Student: The target is a DUF481 domain-containing protein from Ignavibacteria, possibly just one domain of it: MIAAGLGNTWVDNKNTRFKTDYSFTYSFQSDVVKNPFVKNNFPGLRFTYNFWHNLTASTDFESIFIADWNLDNSKDVRIDFYNALPIKISEVFSLKPSLQLLWRNEPSLTEIDLFGSNGTPAGTTVLTPLKKLDSLFSLTLVVKI

The starting antibody Fv, numbered sequentially along each chain, is: VH: EVQLVQSGAEVKKPGASVKVSCKASGYNPADRYWYWVRQAPGQGLEWIGEIDTNYDEINFNEKFKSRATLTVDTSTSTAYLELSSLRSEDTAVYYCARDQYYGYWGQGTLVTVSS VL: DIQMTQSPSSLSASVGDRVTITCKASQNVNNQLAWFQQKPGKAPKGLIYSASTLQSGVPSRFSGSGSGTDFTLTISSLQPEDFATYYCQQNYSLPDTFGQGTKVEIK

Computed backbone of the complex, before any changes:
Amino acid sequence: MIAAGLGNTWVDNKNTRFKTDYSFTYSFQSDVVKNPFVKNNFPGLRFTYNFWHNLTASTDFESIFIADWNLDNSKDVRIDFYNALPIKISEVFSLKPSLQLLWRNEPSLTEIDLFGSNGTPAGTTVLTPLKKLDSLFSLTLVVKI
Amino acid sequence: EVQLVQSGAEVKKPGASVKVSCKASGYNPADRYWYWVRQAPGQGLEWIGEIDTNYDEINFNEKFKSRATLTVDTSTSTAYLELSSLRSEDTAVYYCARDQYYGYWGQGTLVTVSS
Amino acid sequence: DIQMTQSPSSLSASVGDRVTITCKASQNVNNQLAWFQQKPGKAPKGLIYSASTLQSGVPSRFSGSGSGTDFTLTISSLQPEDFATYYCQQNYSLPDTFGQGTKVEIK
């Protein structure tokens, strides 16, 4: 992905930082299965924010949001939303619980069968979307050398 | 309870450097910042700079940025302020402080700069 | 830089009096305002942080109020041990800055 854009800093003080970025992008994609009707390269728009806030002396909150919009397919919107709580335990150790949410407006499709009024297969299928949202919780130990 | 013990008084000539130490007697997760503040005789308090130990980020008052160095030795829990190119106007009591809200203060170190 | 201006520069009061010291910031500091007490020959001692929260071990006769740019330290009944110089301080924006101080003298 190649990107060029503009950023703006809304808040920048000792306890809070909030910044947004707005980019024009060009993406390069490789398919697992070749499809001559699907573009592998496309222009896009990216919006990001970075938010940081001090909660206590030992604990901060950080949040990163990335939204990508494929300009060649207006329904292709992808979001990466990351949140974490860095916690200082000692002079050398920190703990960082985090939650990452990955969302796609246009997930992959799969086929399911239809059934007739007597419970037998009708011989046709319909497409249904796969899960739009994936989530990952992580607990990271950070060691400061 | 955390206690901060600073190095002893110093007398310096103009143009010299001074290095003031500040030793903490333990660790508290709330002890995120090392602060340095000075007070000239008969005057108010002036912030010199800080170390945020969560990110190893050092910030200075612009007045001191070219002459001041802040360091921490984590193995001894000791912070250092070094101030170079001393002038008579640098005669002051130098304090270290800790805690996000300046909850612990050292006893102060008198630095006298005279010819 | 955010300038902190205290009023008055000095005052004289009797034991038992209610004492009020004001602090004005040149810019918004939200509630990130602290008050310190300093006696001659001693390091400053924290009294109040976050505009109104008492530090541990500070007598309840001390109170703080205000937000934004205008702040007040109140001593509800002045005691002989309260003879000192008082400083306000903001830590909202770098550099941290202190007021010029208010000297409280016992009549």
């Amino acid at each position: 992905m190649i990107a060029a854009g503009l950023g703006n800093t809304w808040v920048d003080n000792k306890n809070t930082r909030f910044k947004t970025d707005y980019s024009f992008t060009y993406s390069f994609q490789s398919d697992v299965v070749k499809n001559p009707f699907v573009k592998n390269n496309f222009p896009g728009l990216r919006f990001t924010y970075n938010f940081w806030h001090n909660l206590t002396a030992s604990t901060d909150f950080e949040s990163i949001f990335i939204a990508d919009w494929n300009l060649d397919n207006s329904k292709d919107v992808r979001i990466d939303f990351y949140n974490a709580l860095p916690i200082k335990i000692s002079e050398v150790f920190s703990l960082k619980p985090s939650l990452q949410l990955l969302w796609r407006n246009e997930p992959s499709l799969t086929e399911i069968d239809l059934f007739g009024s007597n419970g037998t297969p009708a011989g046709t299928t319909v497409l249904t979307p796969l899960k739009k949202l994936d989530s990952l919780f992580s607990l990271t130990l950070v060691v400061k050398i | 309870e955390v206690q901060l013990v600073q190095s002893g008084a110093e007398v310096k000539k103009p143009g010299a450097s001074v290095k003031v130490s500040c030793k903490a007697s333990g660790y508290n997760p709330a002890d995120r910042y090392w602060y340095w503040v000075r007070q000239a005789p008969g005057q108010g308090l002036e912030w010199i700079g800080e170390i945020d130990t969560n990110y190893d980020e050092i910030n200075f008052n612009e007045k001191f940025k070219s002459r001041a160095t802040l360091t921490v030795d984590t193995s001894t829990s000791t912070a250092y302020l070094e101030l170079s190119s001393l002038r008579s106007e640098d005669t002051a009591v130098y304090y270290c402080a800790r805690d996000q809200y300046y909850g612990y203060w050292g006893q102060g170190t008198l630095v006298t700069v005279s010819s | 830089d955010i300038q902190m201006t205290q009023s008055p520069s000095s005052l004289s009061a009797s034991v038992g009096d209610r004492v009020t010291i004001t602090c004005k910031a040149s810019q918004n500091v939200n509630n990130q305002l602290a008050w310190f007490q300093q006696k001659p020959g001693k390091a400053p001692k924290g009294l109040i942080y976050s505009a109104s929260t008492l530090q541990s071990g500070v007598p309840s006769r001390f109170s703080g109020s205000g937000s934004g740019t205008d702040f007040t330290l109140t001593i509800s009944s002045l005691q002989p041990e309260d003879f000192a110089t008082y400083y306000c301080q903001q830590n909202y924006s770098l550099p941290d800055t202190f007021g010029q101080g208010t000297k409280v003298e016992i009549k």

Where does it sit?

Tutor: Across strands and loops of the target. The light chain meets target Asn13 to Asn15, with target Lys14 held between heavy Glu50 and light Asp96. The heavy loops also reach target Trp52 to Asp60, Lys88 to Glu91, and Lys144. All structures and binding outcomes here are predicted rather than measured.

Student: What are heavy Tyr33Phe and light Ser93Ile likely to do to binding?

Tutor: Likely diminish it. In the template, our best design so far, heavy Tyr33 rests against target Lys14, while light Ser93 has no steady partner. The mutant has no reliable pose, so we can't tell whether the missing hydroxyls or the added bulk matter.

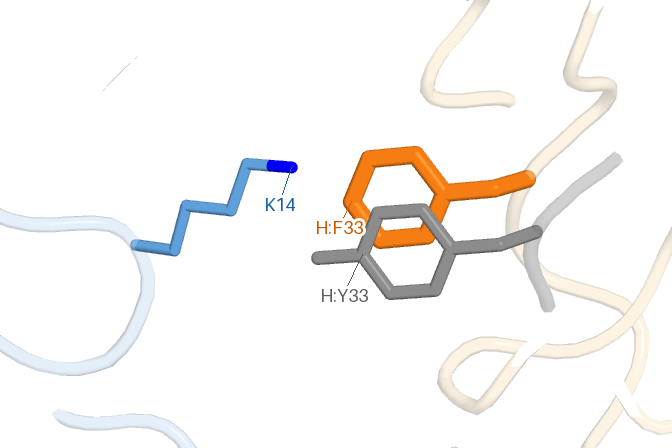
Heavy Tyr33Phe beside target Lys14, with the old side chain gray, the new one orange and the target blue. Only one of the repeated predictions is pictured each time, with dashes for its possible hydrogen bonds; the discussion ignores those that don't recur across predictions.

Student: Is light Gln32Ser a favourable swap?

Tutor: It's predicted to be neutral, so the template stays. In CDR-L1, Gln32 hydrogen-bonds to target Asn15, which the shorter serine only grazes. That bond seems dispensable.

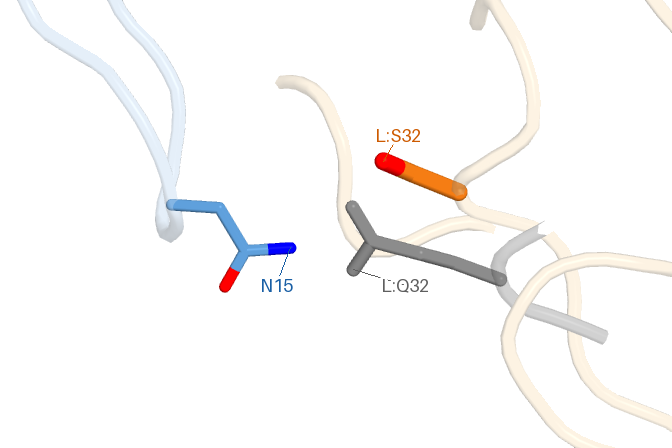
Light Gln32Ser beside target Asn15.

Student: Would heavy Tyr27Trp outcompete the template?

Tutor: Plausibly not; they're predicted to be evenly matched, and tyrosine stays. This CDR-H1 ring lies against target Ser90 and Glu91. Tryptophan extends across target Lys88 and Ile89 too, and heavy Tyr55 gains packing against target Trp52. Covering more surface brings no evident benefit here.

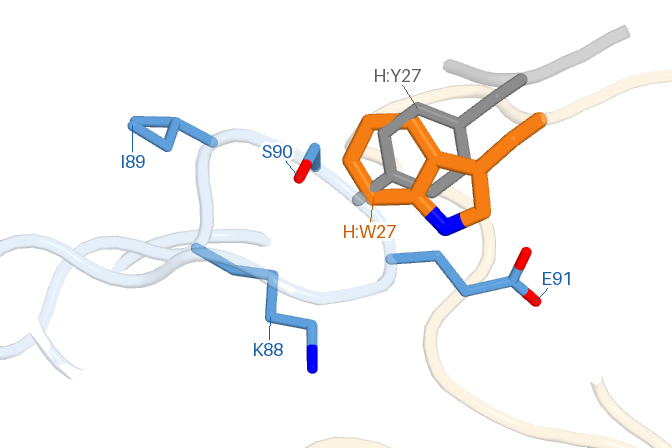
Heavy Tyr27Trp with target Lys88, Ile89, Ser90 and Glu91.

Student: What would heavy Tyr27Val with heavy Asn54Thr do?

Tutor: Likely diminish binding greatly. Valine removes the ring beside target Ser90 and Glu91, while threonine replaces the CDR-H2 asparagine resting on target Lys88. Both are short, branched side chains that may fit poorly, but no trustworthy pose emerges, and either could be responsible.

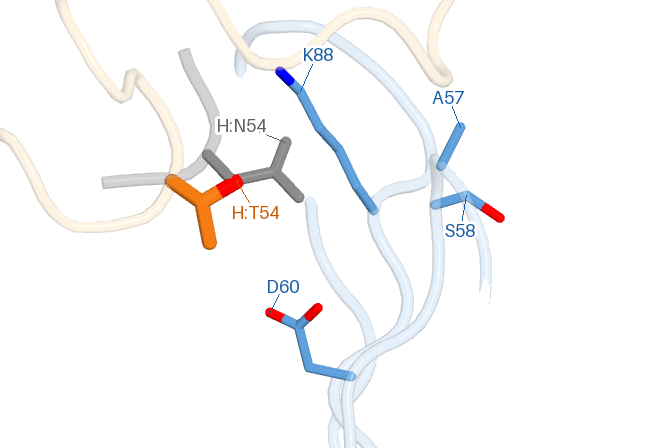
Heavy Asn54Thr with target Ala57, Ser58, Asp60 and Lys88.

Student: Is heavy Ile58Pro with heavy Gln100Asn favourable?

Tutor: No, it's predicted to be unfavourable. Heavy Gln100, in CDR-H3, hydrogen-bonds to target Asn54 and the backbone of target Ala57. Asparagine is a carbon shorter and might not reach. Heavy Ile58 has no steady contact, but proline could distort CDR-H2. Without a dependable pose, both explanations remain guesses.

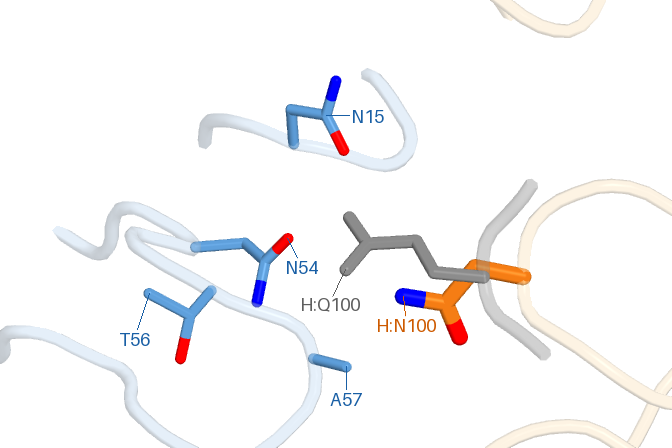
Heavy Gln100Asn with target Asn15, Asn54, Thr56 and Ala57.

Student: Would heavy Tyr27Leu with heavy Asp56Trp beat the template?

Tutor: No, it's predicted to lose. The ring at heavy 27 goes again, and a bulky neutral residue replaces the aspartate that forms a salt bridge with target Lys144. Either loss could matter; the mutant's placement is too uncertain to say.

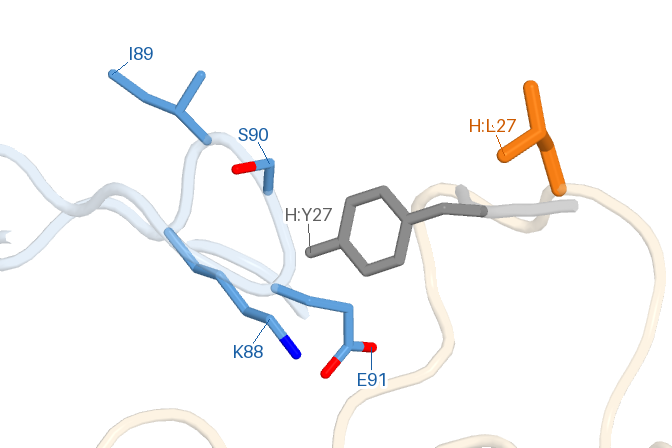
Heavy Tyr27Leu with target Lys88, Ile89, Ser90 and Glu91.

Student: What's heavy Asp31Thr likely to do?

Tutor: Likely weaken binding. This CDR-H1 aspartate has no steady contact with the target, and the mutant can't be placed with confidence. The contacts don't explain the drop.

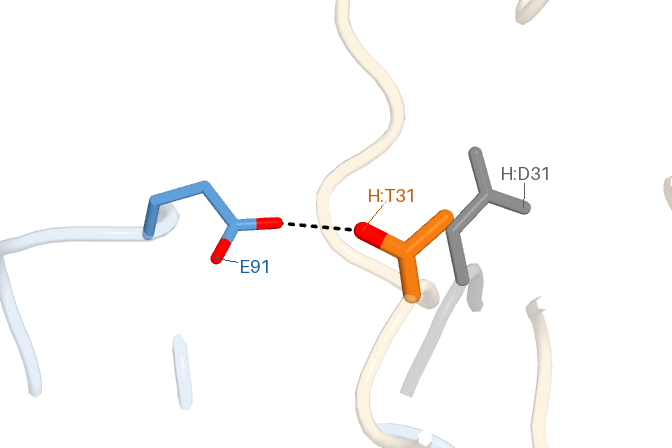
Heavy Asp31Thr with target Glu91.

Student: Is heavy Asn54Leu with light Ser93Ile favourable?

Tutor: Yes, it's predicted to be, and it becomes the template. Where asparagine met only target Lys88, leucine lies against target Pro86, Ile87 and Lys88. Heavy Tyr55 also reaches target Pro86, though heavy Tyr35 loses its hydrogen bond to target Lys14. Light Ile93 just brushes target Asn13. Leucine plausibly suits the nonpolar proline, isoleucine and lysine stem, but this mutant alone can't divide the credit.

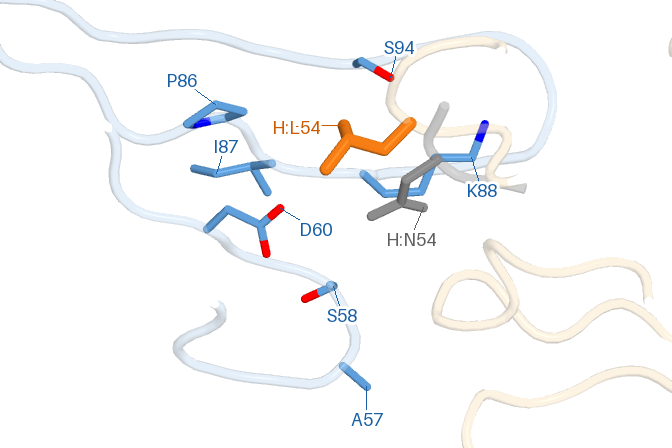
Heavy Asn54Leu with target Ala57, Ser58, Asp60, Pro86, Ile87, Lys88 and Ser94.

Student: Would heavy Tyr55Phe with light Tyr92Asn outcompete that template?

Tutor: No, it's predicted to lose badly. Heavy Tyr55 hydrogen-bonds to target Trp52 and Asp60. Phenylalanine lacks the hydroxyl and instead leans on target Arg17 and Trp52. Light Tyr92, in CDR-L3, bonds to and rests against target Asn13, and pairs backbones with target Lys14; asparagine only skims target Asp12 and Asn13.

The whole pose shifts. Heavy Pro29 and Ala30 gain contacts around target Ala57 and Ser58, but heavy Arg32 loses its salt bridge to target Asp60, and heavy Leu54 leaves target Pro86 and Ile87. One or both tyrosines may hold the orientation.

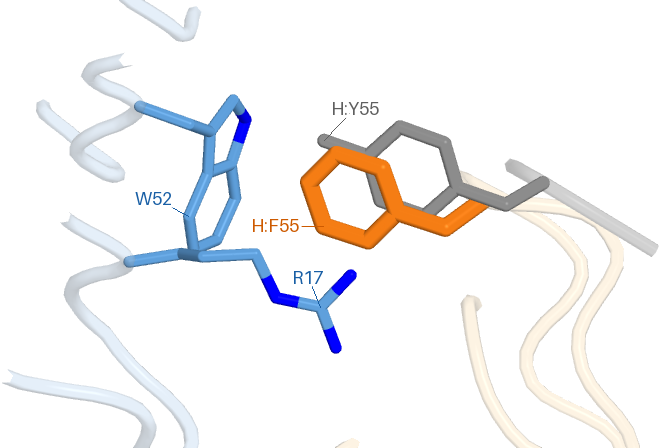
Heavy Tyr55Phe with target Arg17 and Trp52, the old binder overlaid on the new pose.

Student: What would heavy Leu54Asn do on its own?

Tutor: Likely diminish binding. Asparagine touches only target Lys88, giving up target Pro86 and Ile87, and heavy Tyr55 loses target Pro86 as well. Hydrogen bonds gained from heavy Tyr35 to target Lys14 and from heavy Arg32 to the target Ala57 backbone don't compensate. Since light Ile93 is unchanged, this isolates a benefit of leucine, probably its nonpolar packing.

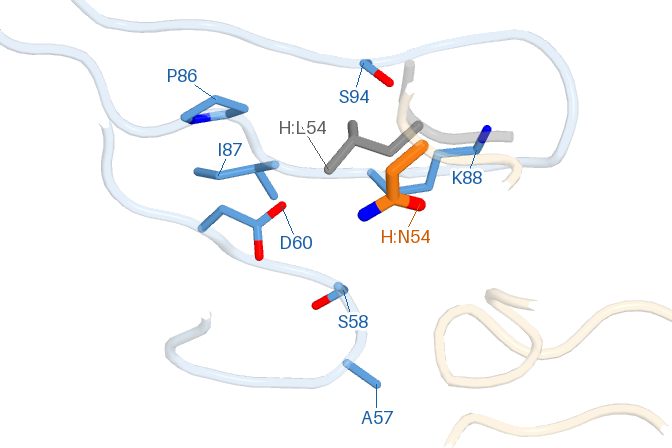
Heavy Leu54Asn with target Ala57, Ser58, Asp60, Pro86, Ile87, Lys88 and Ser94.

Student: Is heavy Pro29Gly with heavy Arg32Ser favourable?

Tutor: No, it's predicted to be strongly unfavourable, with no convincing pose. Serine can't replace arginine's salt bridge to target Asp60. The proline only grazes target Lys88 to Ser90, but glycine could loosen CDR-H1. We can't separate those effects.

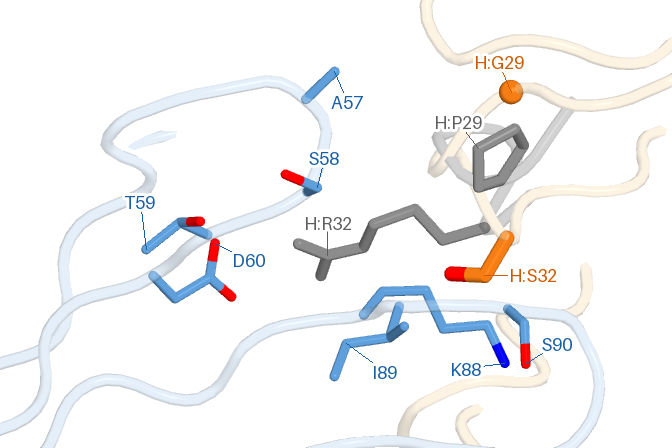
Heavy Arg32Ser and Pro29Gly with target Ala57 to Asp60 and Lys88 to Ser90, the mutant overlaid on the template's pose.

Student: Would heavy Asp31Thr outcompete the present template?

Tutor: Yes, it's predicted to, and we carry it forward. Both residues make only glancing contact with target Glu91. Removing a negative charge near glutamate might help, but the same swap hurt before heavy Leu54 and light Ile93 arrived. Its effect seems to depend on the background, in a way the contacts don't explain.

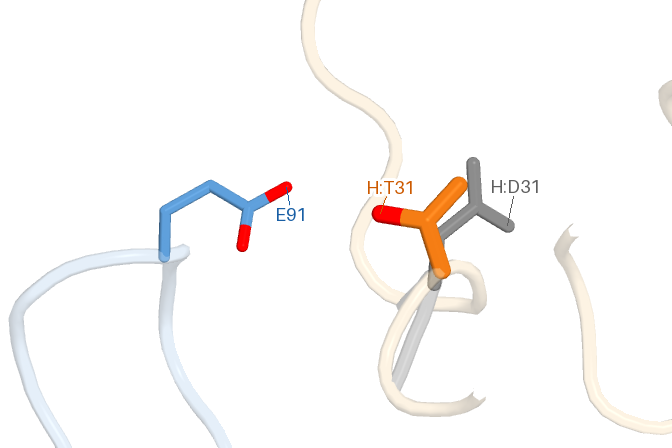
Heavy Asp31Thr beside target Glu91.

Student: What are light Asn30Asp and light Leu94Phe likely to do?

Tutor: Likely enhance binding, so both join the template. Light 30 has no steady contact before or after. At light 94, phenylalanine takes over leucine's contact with target Lys14, perhaps offering the lysine a broader surface. Elsewhere, heavy Asn28 gains a hydrogen bond to target Glu91, heavy Thr31 settles against target Ser90, and heavy Arg32 bonds to the target Ala57 backbone. Neither swap can claim the gain alone.

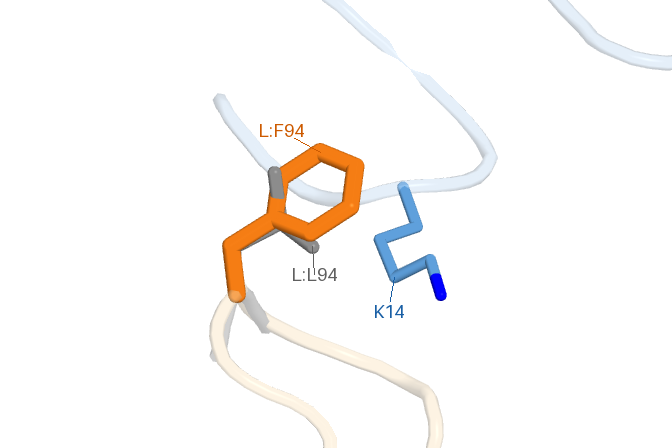
Light Leu94Phe beside target Lys14.

Student: Is heavy Thr53Pro with heavy Leu54Asn favourable?

Tutor: No, predicted binding is far worse, and the pose is unresolved. Asparagine already cost the packing on target Pro86 and Ile87 in an earlier template. Heavy Thr53 makes a backbone hydrogen bond with target Lys144, which proline might disrupt by reshaping the loop, though its share is unknown.

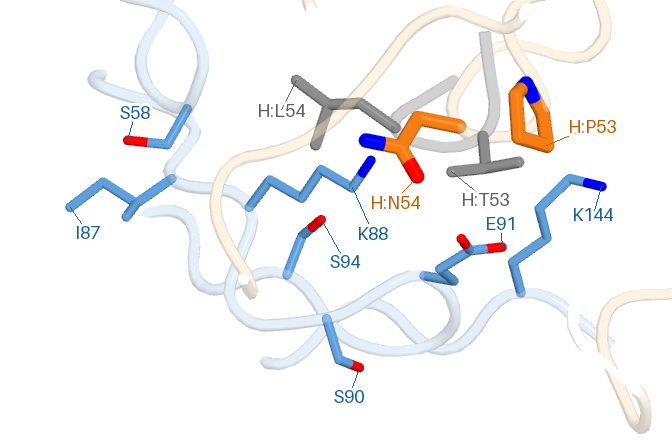
Heavy Leu54Asn and Thr53Pro with target Ser58, Ile87, Lys88, Ser90, Glu91, Ser94 and Lys144.

Student: Would heavy Tyr55Val with light Tyr92Ile beat the template?

Tutor: No, it's predicted to fall far behind. Valine hardly reaches target Asp60, losing tyrosine's hydrogen bonds and its contact with target Pro86. Isoleucine keeps the packing on target Asn13 and the backbone bond with target Lys14, but not the hydrogen bond to target Asn13. The recent gains at heavy 28, 31 and 32 vanish too. Heavy Thr53 bonds to target Lys88 and heavy Glu57 pairs with target Arg17, apparently without making up the difference. Again, the tyrosines change together, so either could dominate.

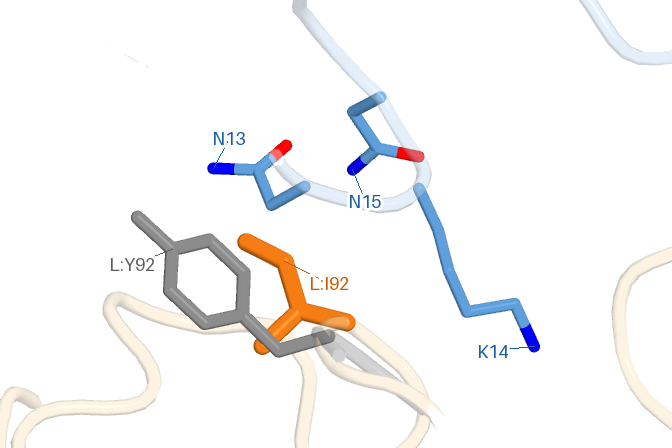
Light Tyr92Ile with target Asn13, Lys14 and Asn15.

Student: Which design comes out best?

Tutor: The one carrying heavy Asp31Thr and Asn54Leu with light Asn30Asp, Ser93Ile and Leu94Phe. It's predicted to bind far better than the start, with a confidently modelled interface: VH: EVQLVQSGAEVKKPGASVKVSCKASGYNPATRYWYWVRQAPGQGLEWIGEIDTLYDEINFNEKFKSRATLTVDTSTSTAYLELSSLRSEDTAVYYCARDQYYGYWGQGTLVTVSS VL: DIQMTQSPSSLSASVGDRVTITCKASQNVDNQLAWFQQKPGKAPKGLIYSASTLQSGVPSRFSGSGSGTDFTLTISSLQPEDFATYYCQQNYIFPDTFGQGTKVEIK

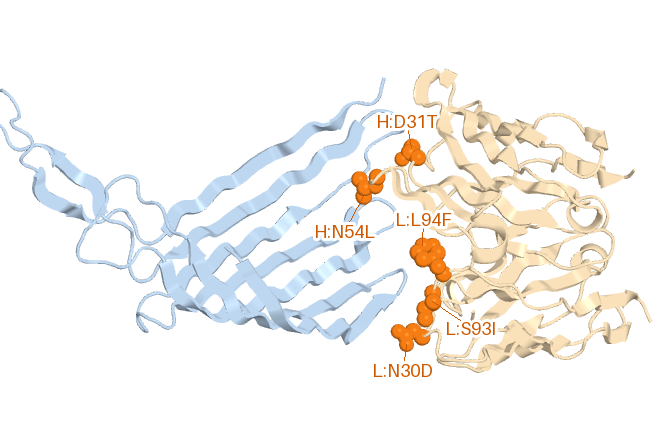
The final complex, with the target pale blue, the binder pale orange and side chains that differ from the start as orange spheres.

Student: So what does this target want from a binder?

Tutor: The predictions favour leucine's nonpolar bulk at heavy 54, against target Pro86 to Lys88. They also favour keeping hydrogen-bonding rings at heavy Tyr55, facing target Trp52 and Asp60, and light Tyr92, facing target Asn13, although those were only changed together. Heavy Gln100 supplies a long polar reach to target Asn54 and Ala57.

Complementary charges surround these contacts: heavy Arg32 with target Asp60, heavy Arg98 with target Glu91, heavy Asp56 with target Lys144, and heavy Glu50 and light Asp96 with target Lys14, which light Phe94 also flanks. None of those charges was changed alone.

Heavy 27 tolerates tryptophan and light 32 serine, while threonine at heavy 31 helps only in the later background. The predictions discourage asparagine at heavy 54 and, less certainly because the swaps were paired, prolines in CDR-H2, losing the ring at heavy 27, and shortening heavy Arg32 or Gln100.